# Side-chain edits in a minibinder for serine O-acetyltransferase

The target is a bacterial serine O-acetyltransferase.

Target sequence: MYRIGKAFSFIPIVGIPIRYLFEYLIRILFSSDISLKSTIQGGLRFEHGHDIVIGADVFIGNNCKIFNGVTIGNKDPLLSSLGNQPKIGNNAILSTGSKILGNINIGNNVIVGANSVVLIDIPDNKKAVGIPCRILD

Starting binder sequence: PSRMTRMSMRMIRMLRRMLAEVKKEKEEEPSEELEKMEKGLTFMIRVFRKAKKVLEESGDSEEGQDEAREIMVNGAQSL

All structures and binding effects described here are predicted by computation; none has been measured.

## 1. p.Met11Trp and p.Gln77Glu

Binder Met11, on helix 1, touches target Leu25, Ile28 and Leu29, while binder Gln77, on helix 3, hydrogen-bonds to the backbone of target Ile40. With p.Met11Trp and p.Gln77Glu, predicted binding is about the same, so the starting design remains the parent sequence, on which the next edits are made. The tryptophan adds target Tyr24 and the glutamate keeps the hydrogen bond. Neighbouring helix 1 residues lose contacts, perhaps offsetting the gain.

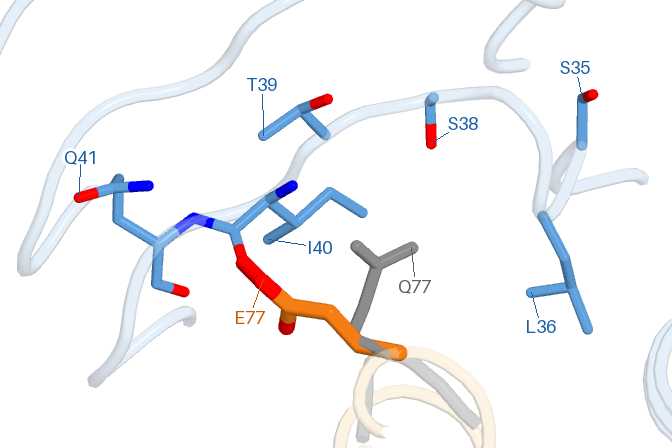
The p.Gln77Glu edit near target Leu36, Ser38 and Ile40, with the old side chain gray, the new one orange and target residues blue. Only one of the repeated predictions is pictured each time, with dashes for its possible hydrogen bonds; a bond that most other predictions lack is treated as absent in the text.

## 2. p.Met18Phe and p.Val73Glu

This step combines p.Met18Phe, where methionine meets target Ile13 and Leu21, with p.Val73Glu, where valine meets target Ile34 and Phe46. The variant ranks worse and is dropped. It cannot be placed reliably on the target. Burying a charge among nonpolar side chains is a plausible cost, although the larger phenylalanine may contribute.

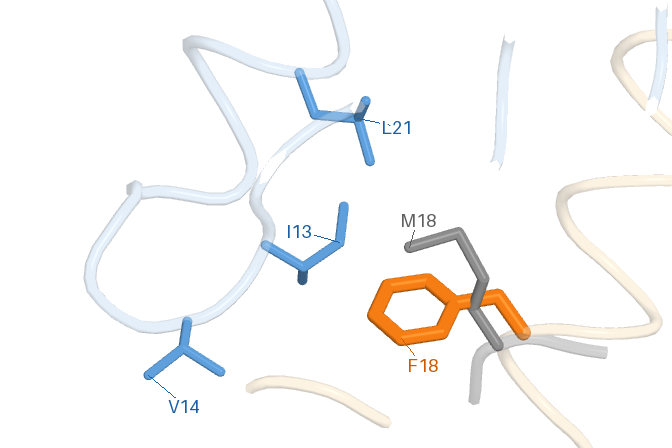
The p.Met18Phe edit beside target Ile13, Val14 and Leu21.

## 3. p.Ser8Phe and p.Asp66Lys

Binder Ser8 only grazes target Leu29. Binder Asp66 lies against target Phe46 and Glu47 and hydrogen-bonds to the target backbone at His48 and Gly49. After p.Ser8Phe and p.Asp66Lys, predicted binding is far weaker, and no dependable binding arrangement emerges. Lysine cannot accept hydrogen bonds from backbone amides as aspartate can, which may explain the loss.

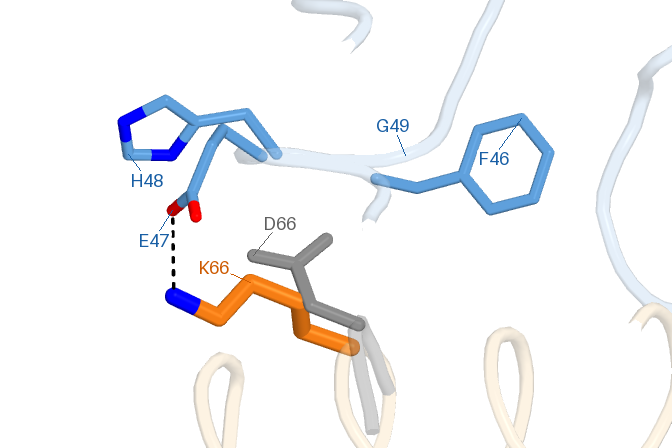
The p.Asp66Lys edit with target Phe46, Glu47, His48 and Gly49.

## 4. p.Leu15Phe and p.Lys36Tyr

Here p.Leu15Phe enlarges a helix 1 residue touching target Leu25, and p.Lys36Tyr replaces a helix 2 residue with no consistent target contact. The pair ranks far worse. The modelled complex is too uncertain to show new contacts, but crowding by the rigid ring at binder position 15 is a reasonable suspicion.

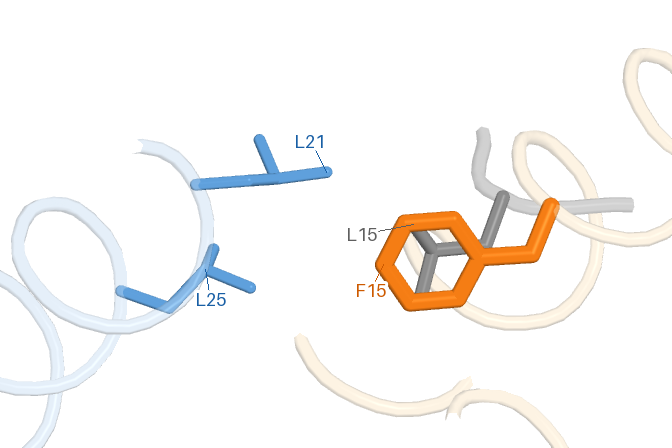
The p.Leu15Phe edit near target Leu21 and Leu25.

## 5. p.Met11Ala and p.Glu33Asp

The edit p.Met11Ala trims the side chain spanning target Leu25, Ile28 and Leu29, while p.Glu33Asp shortens one lacking a steady partner. The ranking hardly moves, and the parent sequence stands. Alanine retains only target Leu25. Together with step 1, this suggests that size matters little at binder position 11.

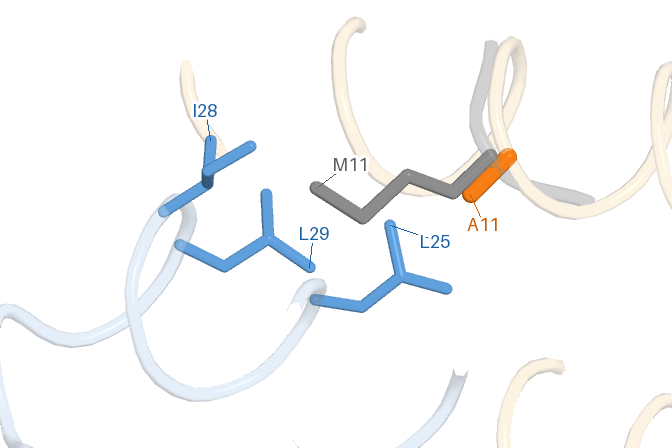
The p.Met11Ala edit with target Leu25, Ile28 and Leu29.

## 6. p.Met4Leu and p.Leu15Phe

Binder Met4 rests against target Leu29 and Phe30, and binder Leu15 against target Leu25. A design carrying p.Met4Leu and p.Leu15Phe is predicted to bind far more weakly, and its position on the target is unresolved. The phenylalanine shared with step 4 is the likelier cause, though neither step isolates it.

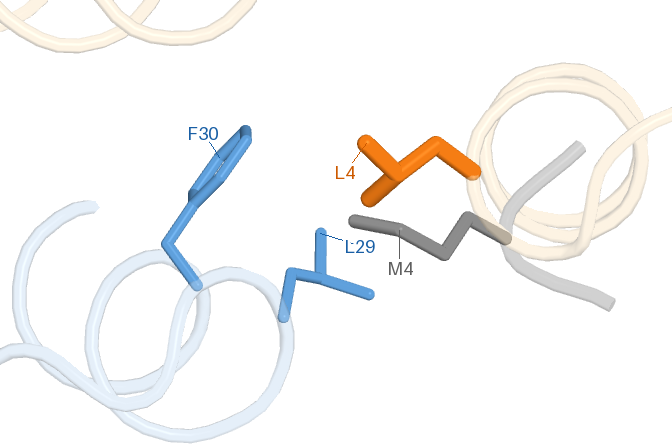
The p.Met4Leu edit beside target Leu29 and Phe30.

## 7. p.Phe48Ile and p.Asp66Val

With p.Phe48Ile, helix 2 gives up a ring touching target Phe22 and Leu25; p.Asp66Val replaces the aspartate bonded to the backbone of target His48 and Gly49. The predicted effect is strongly negative, leaving no trustworthy complex. Valine, like lysine, cannot accept those hydrogen bonds, again suggesting that binder Asp66 is an anchor.

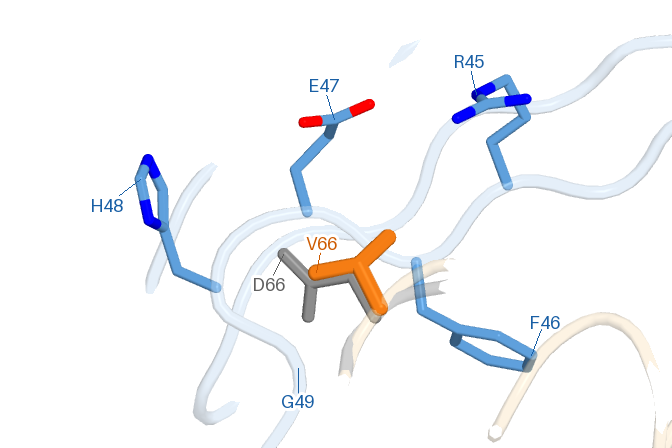
The p.Asp66Val edit along target Arg45 to Gly49.

## 8. p.Glu33Asp and p.Ala76Arg

Binder Glu33 has no regular target contact, whereas binder Ala76 touches target Phe22 and Leu36. Introducing p.Glu33Asp and p.Ala76Arg leaves predicted binding essentially unchanged, and neither is kept. Arginine still meets target Phe22 and hydrogen-bonds to the backbone and side chain of target Ser38, possibly compensating for losing target Leu36.

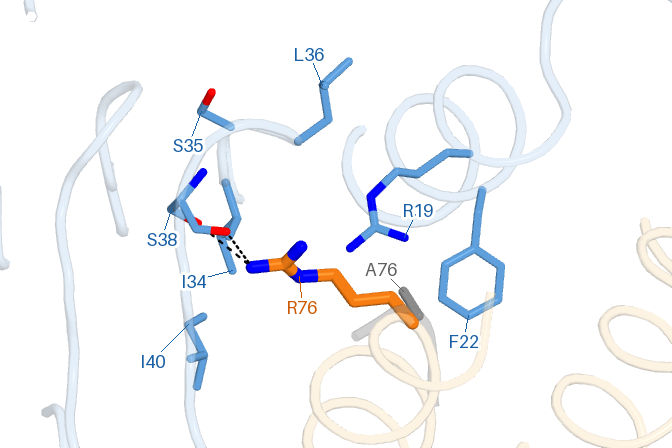
The p.Ala76Arg edit near target Phe22, Leu36 and Ser38.

## 9. p.Met37Glu and p.Asn74Ile

The edits p.Met37Glu and p.Asn74Ile replace a methionine lying on target Ile18 and an asparagine brushing target Leu44. The result ranks about level with the parent sequence, which is retained. Glutamate only skims target Val14, Gly15 and Ile18, as isoleucine does target Ile40, Gln41 and Leu44. Both may be too loosely engaged to matter.

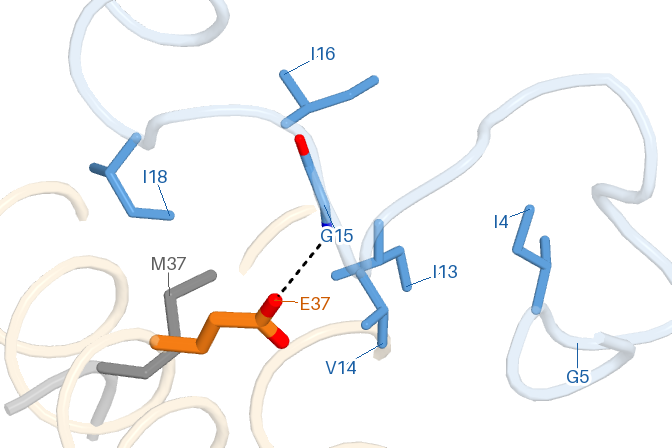
The p.Met37Glu edit near target Val14, Gly15 and Ile18.

## 10. p.Phe48Met and p.Gly75Ser

Binder Phe48 contacts target Phe22 and Leu25, and binder Gly75 just reaches target Phe22. With p.Phe48Met and p.Gly75Ser, predicted binding is stronger, and this becomes the parent sequence. The methionine merely grazes target Leu29 and the serine has no steady partner, so their own contacts do not explain the gain. Binder Met72 now reaches target Phe22, hinting at local repacking.

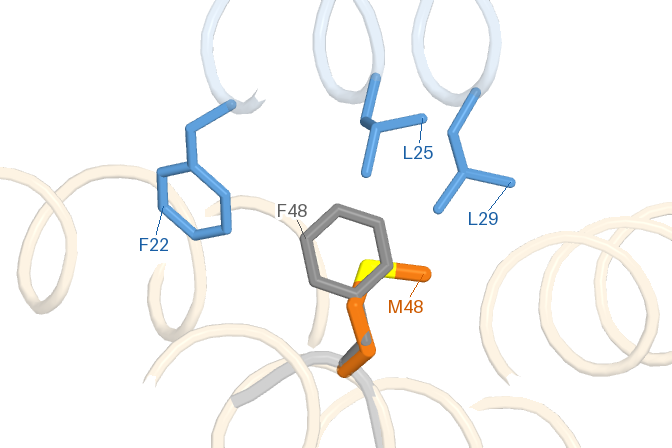
The p.Phe48Met edit with target Phe22, Leu25 and Leu29.

## 11. p.Asn74Met and p.Gln77Met

In the parent sequence, binder Asn74 and Gln77 hydrogen-bond to the backbone of target Leu44 and Ile40, respectively. The variant with p.Asn74Met and p.Gln77Met is predicted to bind more tightly and is carried forward. Binder Met74 covers target Ile40 and Leu44, and binder Met77 covers target Leu36 and Ile40. Burying this nonpolar patch apparently outweighs the lost hydrogen bonds, though each edit's share is unknown.

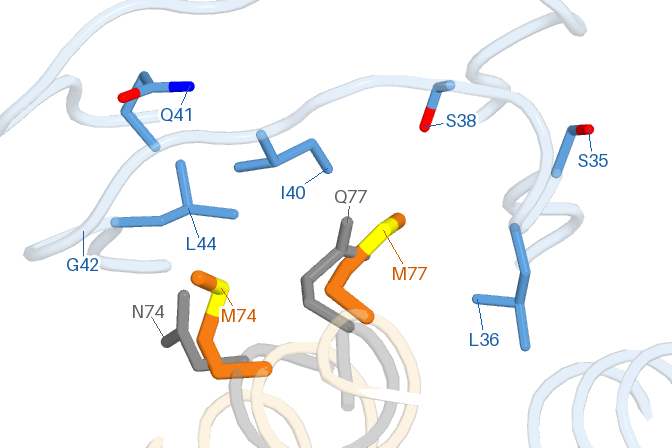
The p.Gln77Met and p.Asn74Met edits beside target Leu36, Ile40 and Leu44.

## 12. p.Ala68Tyr and p.Met74Leu

This step applies p.Ala68Tyr to a residue touching target Phe30 and p.Met74Leu to one touching target Ile40 and Leu44. The predicted effect is neutral, and neither is adopted. Tyrosine meets target Leu29 instead, leucine keeps only target Leu44, and binder Met4 and Met7 lose contacts. The ring may simply trade one packing arrangement for another.

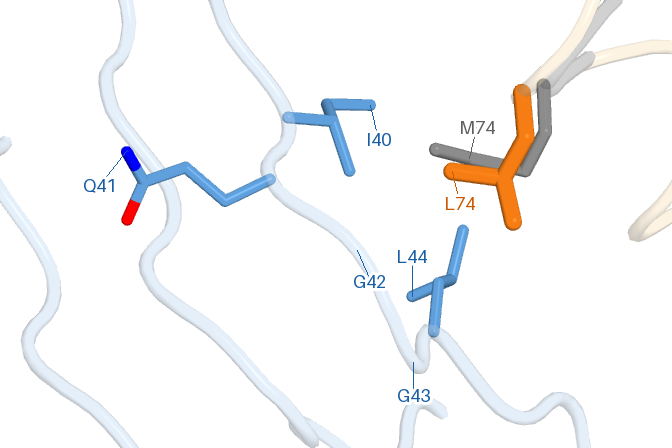
The p.Met74Leu edit along target Ile40 to Leu44.

## 13. p.Lys36Gly and p.Arg69Leu

Binder Lys36 lacks a steady partner, while binder Arg69 lies against target Phe30, Phe46 and Gly49, hydrogen-bonding to that glycine's backbone. With p.Lys36Gly and p.Arg69Leu, the design ranks far better and becomes the parent sequence. Leucine keeps the same neighbours without the hydrogen bond, and binder Met48 gains target Leu25. The likely benefit is covering aromatic rings without stripping water from a charged group. Binder Gly36 makes no consistent contact, but an indirect contribution remains possible.

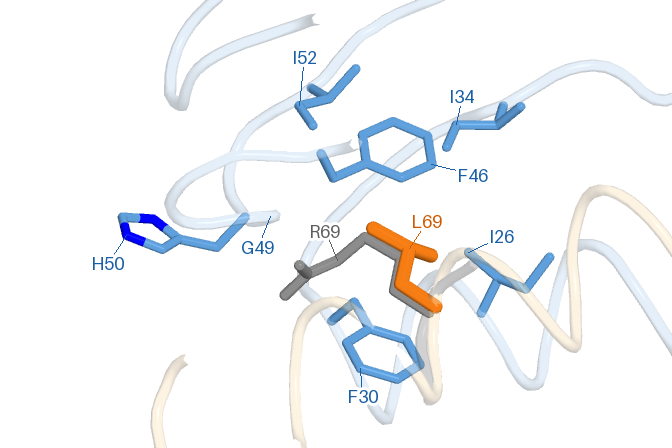
The p.Arg69Leu edit among target Phe30, Phe46 and Gly49.

## 14. p.Leu15Arg and p.Ala68Leu

Binder Leu15 now touches target Leu21 and Leu25, and binder Ala68 touches target Phe30. Under p.Leu15Arg and p.Ala68Leu, predicted binding is far weaker. The binder shifts: arginine meets target Ile13, the new leucine stays on target Phe30, and helix 1 loses contacts with target Ile28. A long, charged side chain probably fits poorly against the target's leucines.

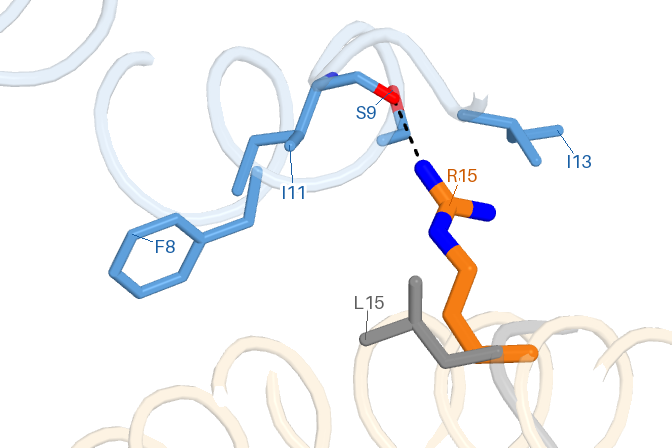
The p.Leu15Arg edit near target Phe8, Ile11 and Ile13, with the old binder overlaid on the new pose.

## 15. p.Met44Leu and p.Ala76Gly

Binder Met44 spans target Ile18, Leu21, Phe22 and Leu25, and binder Ala76 meets target Phe22 and Leu36. Together, p.Met44Leu and p.Ala76Gly make little predicted difference and are set aside. Leucine loses target Ile18, and glycine scarcely reaches alanine's partners. Gains elsewhere, including binder Met72 against target Phe22, may compensate.

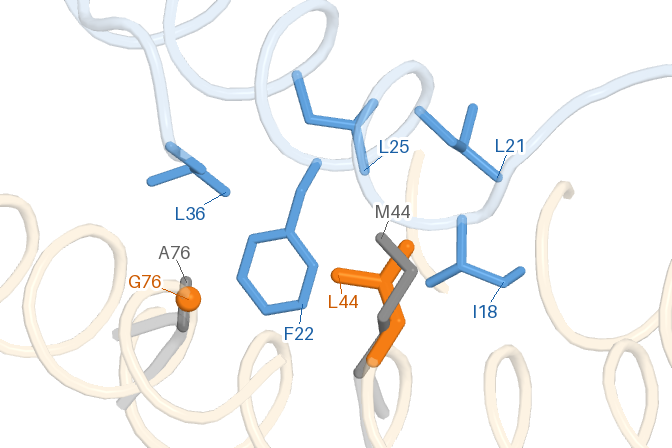
The p.Met44Leu and p.Ala76Gly edits with target Ile18, Leu21, Phe22, Leu25 and Leu36.

## 16. p.Leu69Phe and p.Ala76Leu

Both edits add bulk to helix 3: p.Leu69Phe against target Phe30, Phe46 and Gly49, and p.Ala76Leu against target Phe22 and Leu36. The predicted effect is negative. Yet phenylalanine adds target Ile26, Ser32 and Ile34, and leucine also reaches target Ile26. Overfilling may disturb neighbouring interactions, since the salt bridge from binder Glu70 to target Arg45 disappears.

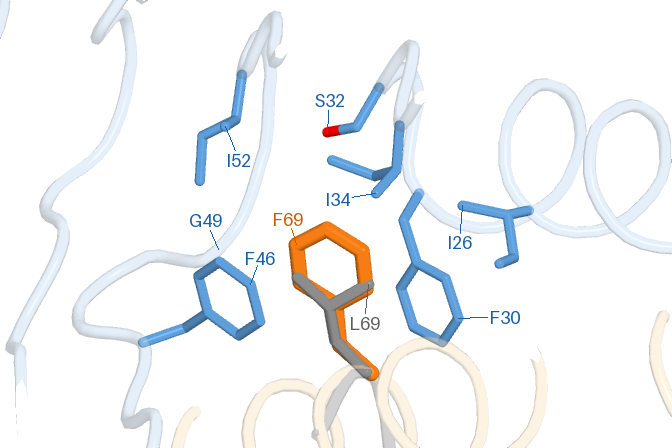
The p.Leu69Phe edit among target Ile26, Phe30, Ile34 and Phe46.

## 17. p.Met11Lys and p.Met74Phe

Binder Met11 contacts target Leu25, Ile28 and Leu29, and binder Met74 contacts target Ile40 and Leu44. The design with p.Met11Lys and p.Met74Phe ranks much like the parent sequence, which stays. Lysine keeps target Leu25 and hydrogen-bonds to target Tyr24, while phenylalanine preserves its predecessor's contacts. Both positions appear accommodating.

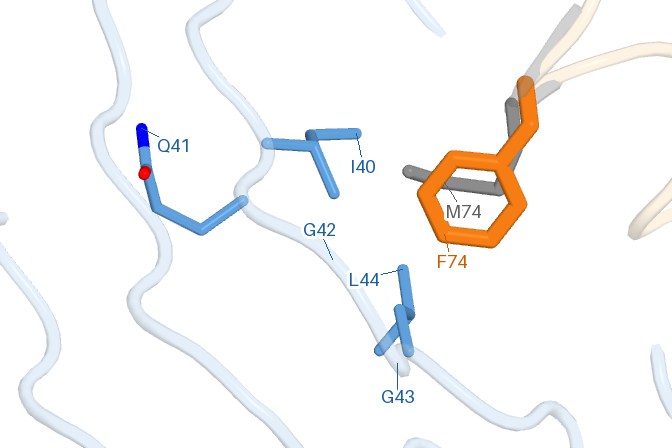
The p.Met74Phe edit along target Ile40 to Leu44.

## 18. p.Leu15Phe and p.Met48Phe

Here p.Leu15Phe replaces the leucine on target Leu21 and Leu25, and p.Met48Phe restores the original ring where methionine touches target Leu25. This variant is predicted to bind far more weakly and is discarded. The binder moves, its Phe15 retaining only target Leu21 and its Phe48 meeting target Leu25 and Leu29. Helix 1 again loses contacts with target Ile28, consistent with displacement by bulk at binder position 15, although the reversion may also cost something.

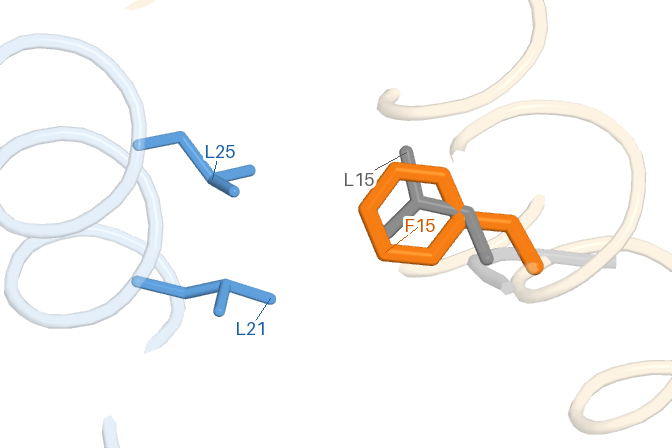
The p.Leu15Phe edit beside target Leu21 and Leu25.

## What the predictions favor

The best design ranks far better than the start and has a confidently modelled interface. It carries p.Phe48Met, p.Gly75Ser, p.Asn74Met, p.Gln77Met, p.Lys36Gly and p.Arg69Leu.

Final binder sequence: PSRMTRMSMRMIRMLRRMLAEVKKEKEEEPSEELEGMEKGLTFMIRVMRKAKKVLEESGDSEEGQDEALEIMVMSAMSL

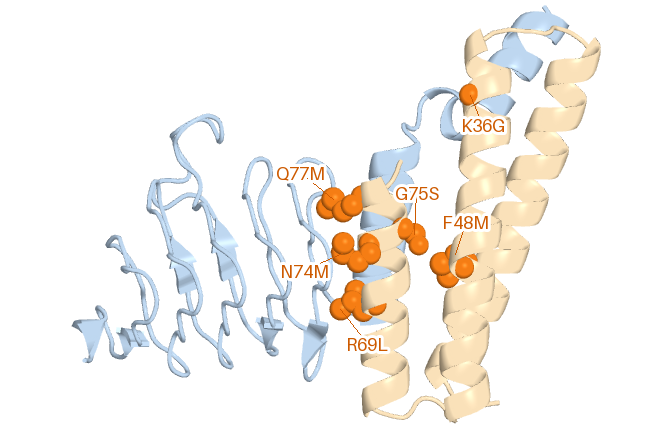
The whole final complex, with the target pale blue, the binder pale orange and side chains differing from the start as orange spheres.

Because the edits come in pairs, preferences at single positions are inferences. The predictions favor a largely nonpolar face of moderately sized side chains. Binder Leu15, Met44 and Met48 meet the target's helical surface around Leu25. Binder Leu69 and Val73 cover target Phe46 and its neighbours, and methionines at binder positions 74 and 77 suit the patch around target Ile40. Polar groups seem most useful where they have specific partners: binder Asp66 with the target backbone at His48 and Gly49, and binder Glu70 with target Arg45.

Binder positions 11 and 74 tolerate varied side chains. The predictions argue against bulk or charge at binder position 15, replacing Asp66, placing charge at 69 or 73, and enlarging 69 and 76 together. On this target, they favor side chains that fit without disturbing their neighbours over those that simply touch more.